# Fitting a minibinder to an NADPH-dependent FMN reductase

The surface covered by this minibinder centres on an arginine-rich helix of an NADPH-dependent FMN reductase from Rhodobacterales. Beside that helix lie a largely nonpolar strand and several loops. The 64-residue binder meets them with two helices and an acidic tail.

Target sequence: MPSSFPRVAVLVGSLRAGSVNRRLARALAALAADRLAFAFVEIGDLPLYNDDLWTDAGGPAPVERFKAQVAAADAVLLVTPEYNRAVPGLLGNALDWGSRPQGKSSWAGKAAACIGASPGAIGTAAAQVHLKAQMVTLGMIVMGHPEFYLSFKPEDFGPDGTVVNDQTAAFMNAYADAFARHVARLSSGK

Starting binder sequence: MPYNFEEMTERQLERKWNAFLQLRQAVIQNEGKDSEAAQYVQRRMREIFAVLDEKYPDDDDDDY

Predicted starting complex, target first:
Amino acid sequence: MPSSFPRVAVLVGSLRAGSVNRRLARALAALAADRLAFAFVEIGDLPLYNDDLWTDAGGPAPVERFKAQVAAADAVLLVTPEYNRAVPGLLGNALDWGSRPQGKSSWAGKAAACIGASPGAIGTAAAQVHLKAQMVTLGMIVMGHPEFYLSFKPEDFGPDGTVVNDQTAAFMNAYADAFARHVARLSSGK
Amino acid sequence: MPYNFEEMTERQLERKWNAFLQLRQAVIQNEGKDSEAAQYVQRRMREIFAVLDEKYPDDDDDDY
């Protein structure tokens, strides 16, 4: 019987075209495609959270699509830049939408992790501390170790998205392996 | 039919890359990562990545 890989909804907290975190997310997804089935979920089309947008017919169409995509996944991976030593509003907005309506949280019980990259040595670590607190409060089952704080160096990646730095590739593979085990343990233990 | 990735917008390229990612993942599950089909799809994904990298080079400007 073929075993499907754990399905991972990927939320990237940056919309800009030159986003290092979007590049990181793509590189990880391609590298670990033999262990995890990644699906990138658009969050840029979500309106700013407003509880009044819930009606008897449901929420805005982008919100319904977003929640359906997260519901289809076994796990969520949050990929965060660090704006002002904190989580970008884009991700916070997606977290807000996913948490509603009451009783229909996309997050409660969901296996989860976060990663990030920045050009400096911080590797979005300060943002991730805040984000993990939000994830735990929302009821996600967060992988606490290993952590993923990448100091982004363009030369570590090839123009075709290949991770050409051996240490970086080894780290990303080890992280993907750990996350796959985290998700599988939670899925099979139910 | 040849793909004209160079003429696609960033959003079109991202959607196409995501579609190939999903296809490659399915092919890997059925035929293995070293299969001819999986490698074909990976080459398409690498072409899209290269176009994105050329059109939208990394931005070093952090918002601290």

In the starting model, binder helix 1 lays Trp17, Leu21 and Ile28 along a target patch running from Phe40 to Phe5. Helix 2 faces target Arg23, Arg26 and Asp160, and the tail reaches target Arg16. All structures and outcomes here are computed predictions, untested by experiment. Each mutant is compared with the parent sequence, meaning the best design up to that point.

## The Asp160 loop, Arg16 and the Phe5 patch of the target

R46H, in helix 2, leaves computed binding about the same. Arg46 forms a salt bridge with target Asp160, whereas histidine simply rests against Asp160 and Thr162. Binder Asp62 also gains contacts with target Val20 and Pro81. The salt bridge appears dispensable, and the parent sequence stays as it is.

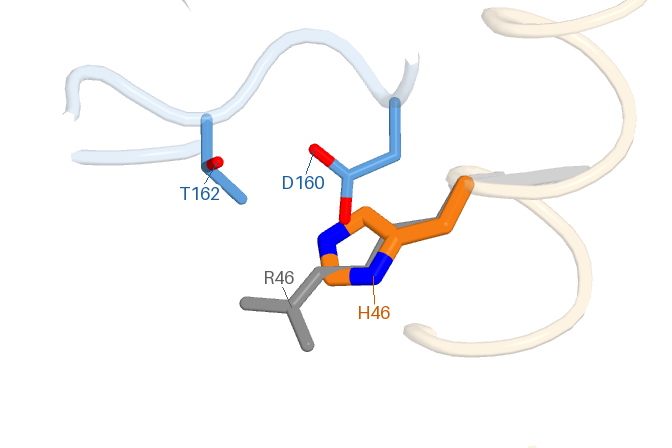
R46H beside target Asp160 and Thr162, with the old side chain in gray, the new one in orange and target residues in blue. These views use one predicted model apiece and draw its polar contacts as dashes; the text goes by what most predictions agree on, which may be fewer bonds.

The tail substitution D59R is predicted to impair binding. Asp59 pairs with target Arg16, and arginine replaces that attraction with two neighbouring positive charges. New backbone hydrogen bonds form with target Gly18 and Val20, while binder Arg24 loses its bond to target Ala30. Charge repulsion plausibly outweighs the gains, and Asp59 is kept.

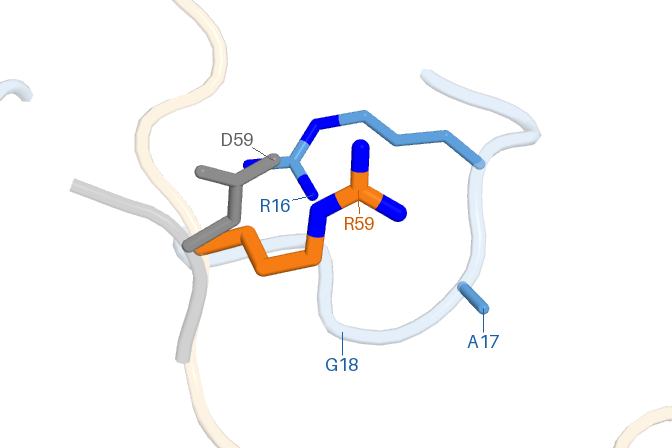
D59R with target Arg16, Ala17 and Gly18.

With I28Y, near the end of helix 1, the modelled interaction gets much weaker. Ile28 fits among target Phe5, Ala33 and Asp34, but the mutant cannot be placed reliably on the target. The tyrosine ring may be too bulky for this site. Isoleucine stays.

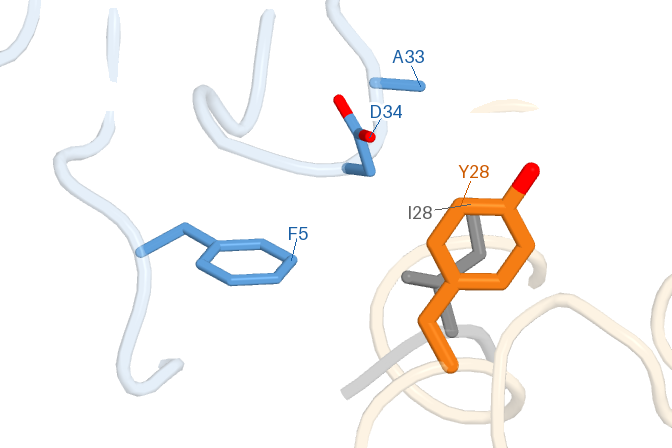
I28Y with target Phe5, Ala33 and Asp34.

R46Q is predicted to improve binding. Glutamine gives up the salt bridge but still lies against target Asp160, and a backbone hydrogen bond appears between binder Ala50 and target Pro159. Since histidine also loses the bridge, the benefit may come from how glutamine lets helix 2 settle against the loop. This mutant becomes the parent sequence.

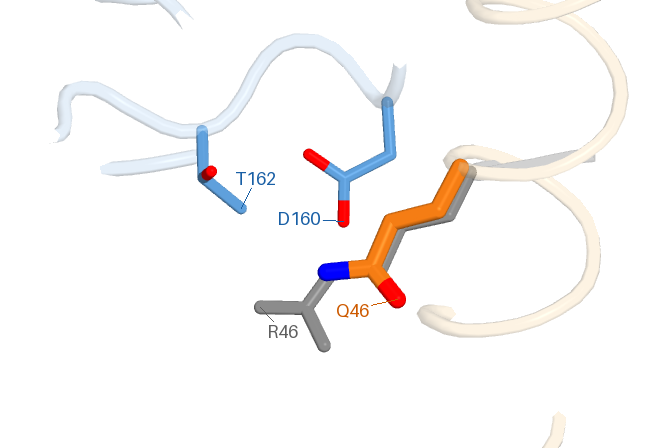
R46Q next to target Asp160 and Thr162.

Computed binding goes down sharply with I28M. Again no dependable model of the complex emerges, so the fate of the contacts with target Phe5, Ala33 and Asp34 is unknown. Methionine is nonpolar and flexible, which suggests that hydrophobicity alone is insufficient and that isoleucine's compact, branched shape matters. The substitution is dropped.

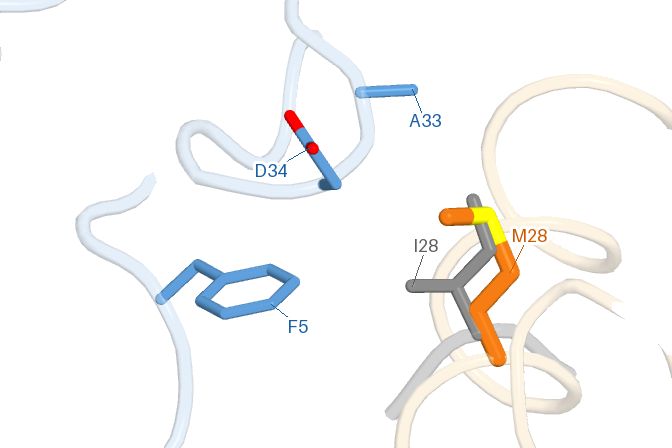
I28M with target Phe5, Ala33 and Asp34.

D62V, in the tail, is predicted to be harmless but brings no gain. Asp62 makes a salt bridge with target Arg16 and a hydrogen bond to the Val20 backbone; valine instead leans on target Arg16 and Pro119. Binder Asp63 also loses its close approach to the like-charged target Glu82. These changes may cancel, and Asp62 remains.

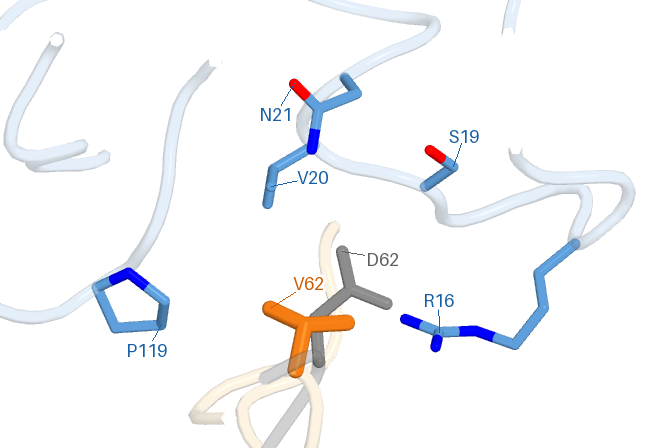
D62V among target Arg16, Ser19, Val20, Asn21 and Pro119.

The Q46T mutant is far inferior by the score. Threonine still touches target Asp160, and binder Asn18 gains contact with target Phe40, but the backbone bond from binder Ala50 to target Pro159 disappears. A short, β-branched residue suits a helix less well than glutamine and may shift this segment, although the contacts alone hardly explain so large a loss. Gln46 is retained.

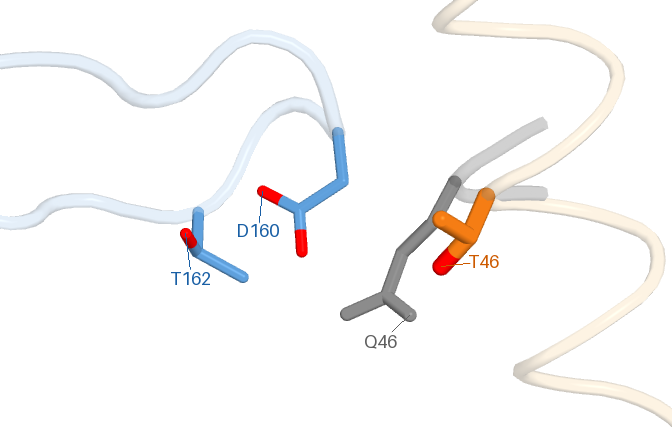
Q46T next to target Asp160 and Thr162.

## The target's arginine-rich helix and the loop before it

Together, W17L in helix 1 and F49K in helix 2 are predicted to be very harmful. In the parent sequence, Trp17 covers target Arg26 and Phe40, while Phe49 lies against target Arg23, Asp160 and Gly161. The mutant has no trustworthy bound arrangement. Losing the broad tryptophan ring and placing lysine near arginines could each be costly, but their effects cannot be separated. Neither is kept.

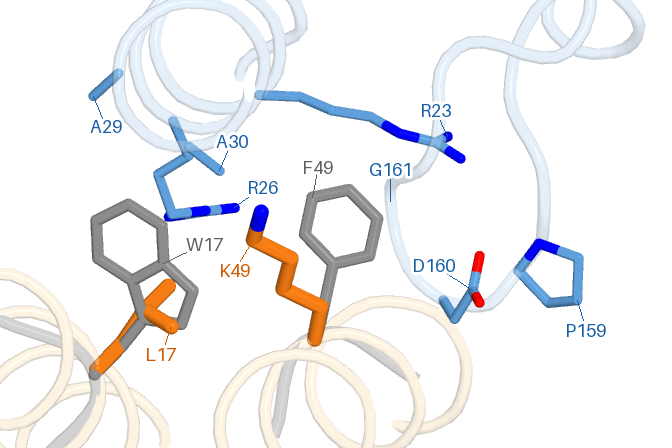
W17L and F49K, with the mutant laid onto the earlier design's pose, near target Arg23, Arg26, Ala30 and Asp160.

With F49E, the modelled interaction gets stronger. Glutamate preserves the contacts with target Asp160 and Gly161 and trades contact with Arg23 for a salt bridge to Arg26. Elsewhere, binder Asn18 meets target Phe40, and binder Asp60 takes over from Asp59 in pairing with target Arg16. An acid probably suits position 49 because it complements the positively charged helix. F49E joins R46Q in the parent sequence.

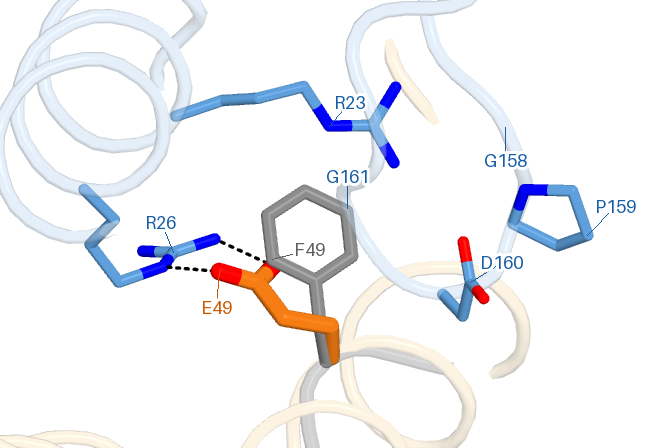
F49E with target Arg23, Arg26 and the loop from Gly158 to Gly161.

Y56M, just beyond helix 2, makes little difference to computed binding. Tyrosine touches target Ala17, and methionine reaches both Ala17 and Gly18. Meanwhile, binder Arg11 loses its salt bridge to target Glu42, and binder Asp58 loses its bridge to target Arg23 and its contact with Phe152. The aromatic ring seems unnecessary, but without a gain Tyr56 stays.

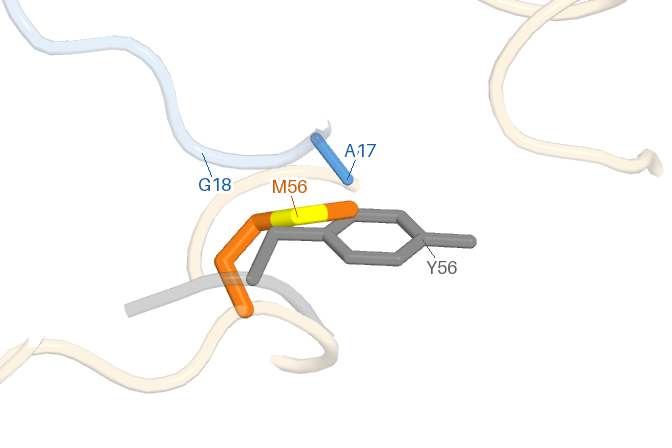
Y56M beside target Ala17 and Gly18.

The tail mutant D60E is level with the parent sequence by the score. Asp60 pairs with target Arg16, whereas the longer glutamate lies against target Pro119. Binder Asp59 resumes the salt bridge, suggesting that neighbouring acids can stand in for one another. The substitution is not carried forward.

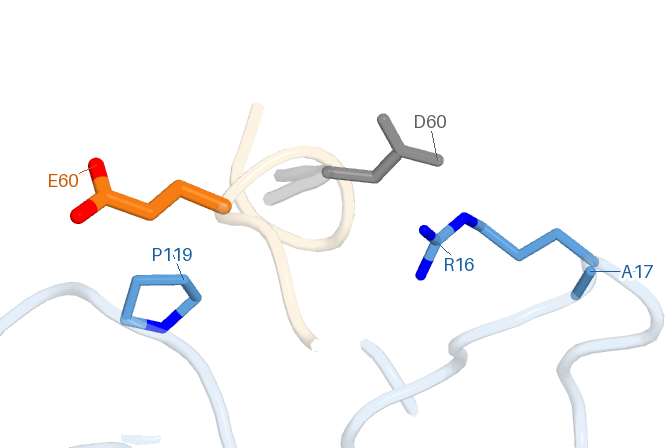
D60E with target Arg16, Ala17 and Pro119.

Combining E10I in helix 1 with E49Y in helix 2 sends computed binding steeply down. Position 10 touches target Ala17 with either side chain. Tyr49 makes broad contact and hydrogen-bonds to target Arg23, but gives up the salt bridge to Arg26. Other losses include the bridge from binder Arg11 to target Glu42. Removing two acids near a basic surface is a plausible cause, though neither substitution can be blamed alone. Both are discarded.

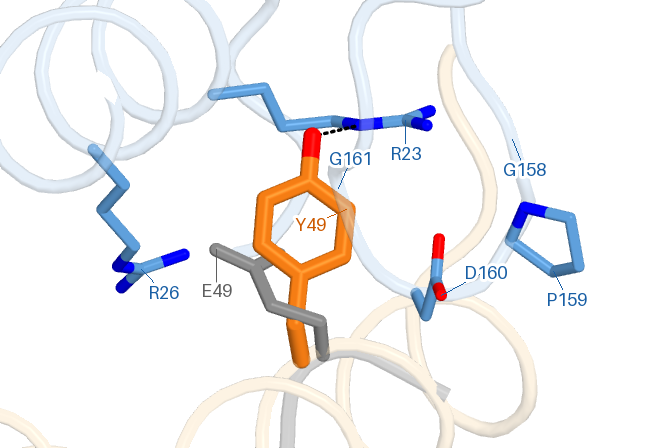
E49Y with target Arg23, Arg26 and the loop from Gly158 to Gly161.

## The target's strand and outlying loops

Q25T in helix 1 and A50R in helix 2 are jointly predicted to be helpful. Gln25 touches target Ala33 and Ala37 and hydrogen-bonds to the Phe38 backbone; threonine loses that bond and sits against Phe5 and Ala37. Arg50 keeps the backbone bond to target Pro159 and adds contact with Asp160, without a salt bridge. Binder Glu14 also gains packing against target Arg26. Either helix may fit better, so the credit belongs to the pair, and both substitutions enter the parent sequence.

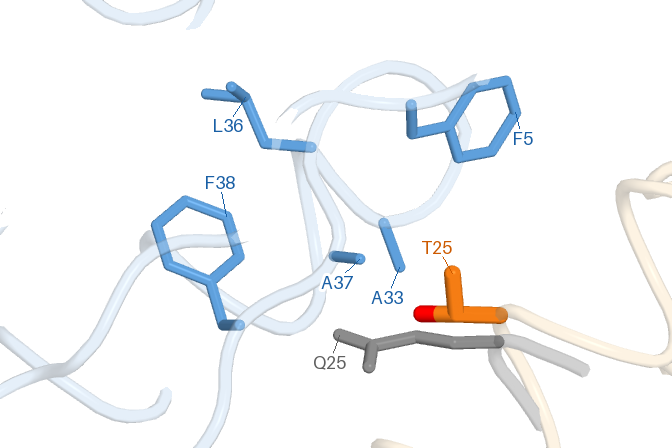
Q25T among target Phe5, Ala33, Leu36, Ala37 and Phe38.

In this new background, Y56M again leaves the modelled interaction about as strong as before. Methionine adds target Gly18 to the Ala17 contact. Binder Glu14 and Asp58 lose packing against target Arg26 and Phe152, respectively, and binder Asp53 loses its salt bridge to target Arg23. The exchange appears even, and tyrosine is retained.

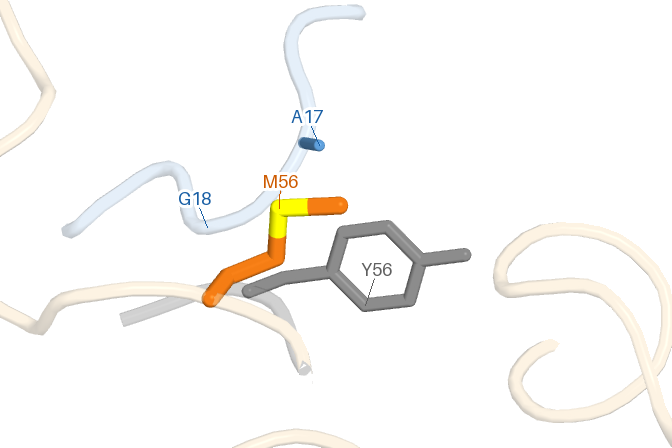
Y56M with target Ala17 and Gly18.

Pairing Y56M with the tail substitution D63A is predicted neither to improve nor to impair binding. Position 56 exchanges target Ala17 for Gly18 and Arg23. Asp63 lies against target Ser118 and Pro119, close to the acidic Glu82, whereas alanine only grazes Pro119. Relief from repulsion may offset lost packing, which includes that of binder Glu14 against target Arg26. The parent sequence is unchanged.

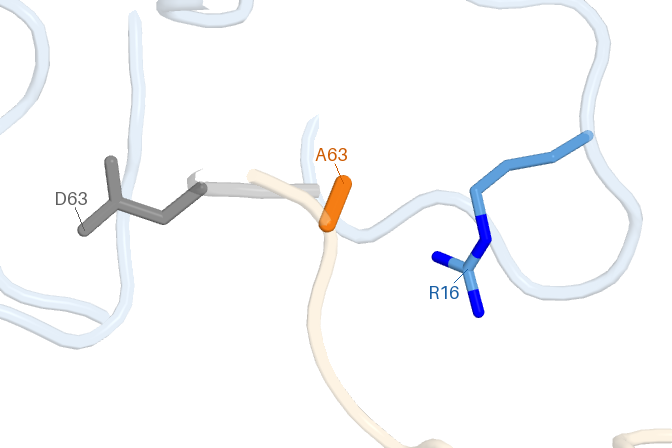
D63A near target Arg16, with the old binder laid onto the new pose.

## The whole interface

The best design carries Q25T, R46Q, F49E and A50R. It is far superior to the starting binder by the score, and its interface is predicted with confidence.

Final binder sequence: MPYNFEEMTERQLERKWNAFLQLRTAVIQNEGKDSEAAQYVQRRMQEIERVLDEKYPDDDDDDY

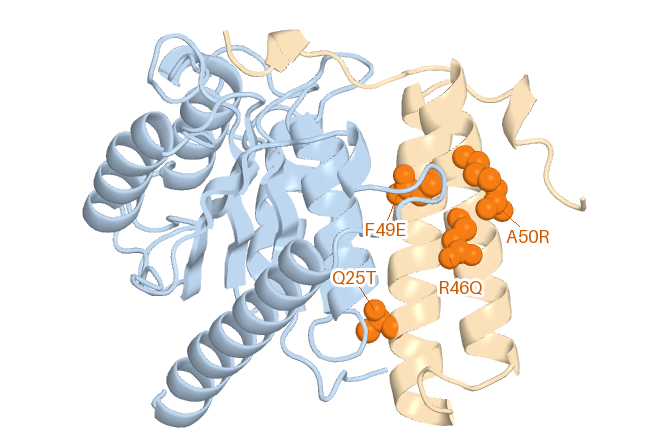
The final complex, with the target in pale blue, the binder in pale orange and side chains that differ from the start as orange spheres.

On helix 1, the predictions favor keeping Trp17, Leu21 and Ile28 against the target's nonpolar patch. The evidence is clearest for isoleucine at position 28; Trp17 is changed only in a pair, and the case for Leu21 rests on contacts alone. On helix 2, they favor glutamine at 46 beside target Asp160 and glutamate at 49 facing target Arg26. Thr25 and Arg50 are supported as a combination.

The tail is more forgiving, tolerating the substitutions tried at 56, 60, 62 and 63 while acids remain near target Arg16. The models argue against arginine at binder position 59, tyrosine or methionine at 28, threonine at 46, and the pairs W17L with F49K and E10I with E49Y. Overall, they favor closely fitting nonpolar side chains on the target's phenylalanines, a backbone hydrogen bond to its Pro159, and negative charge opposite its arginines.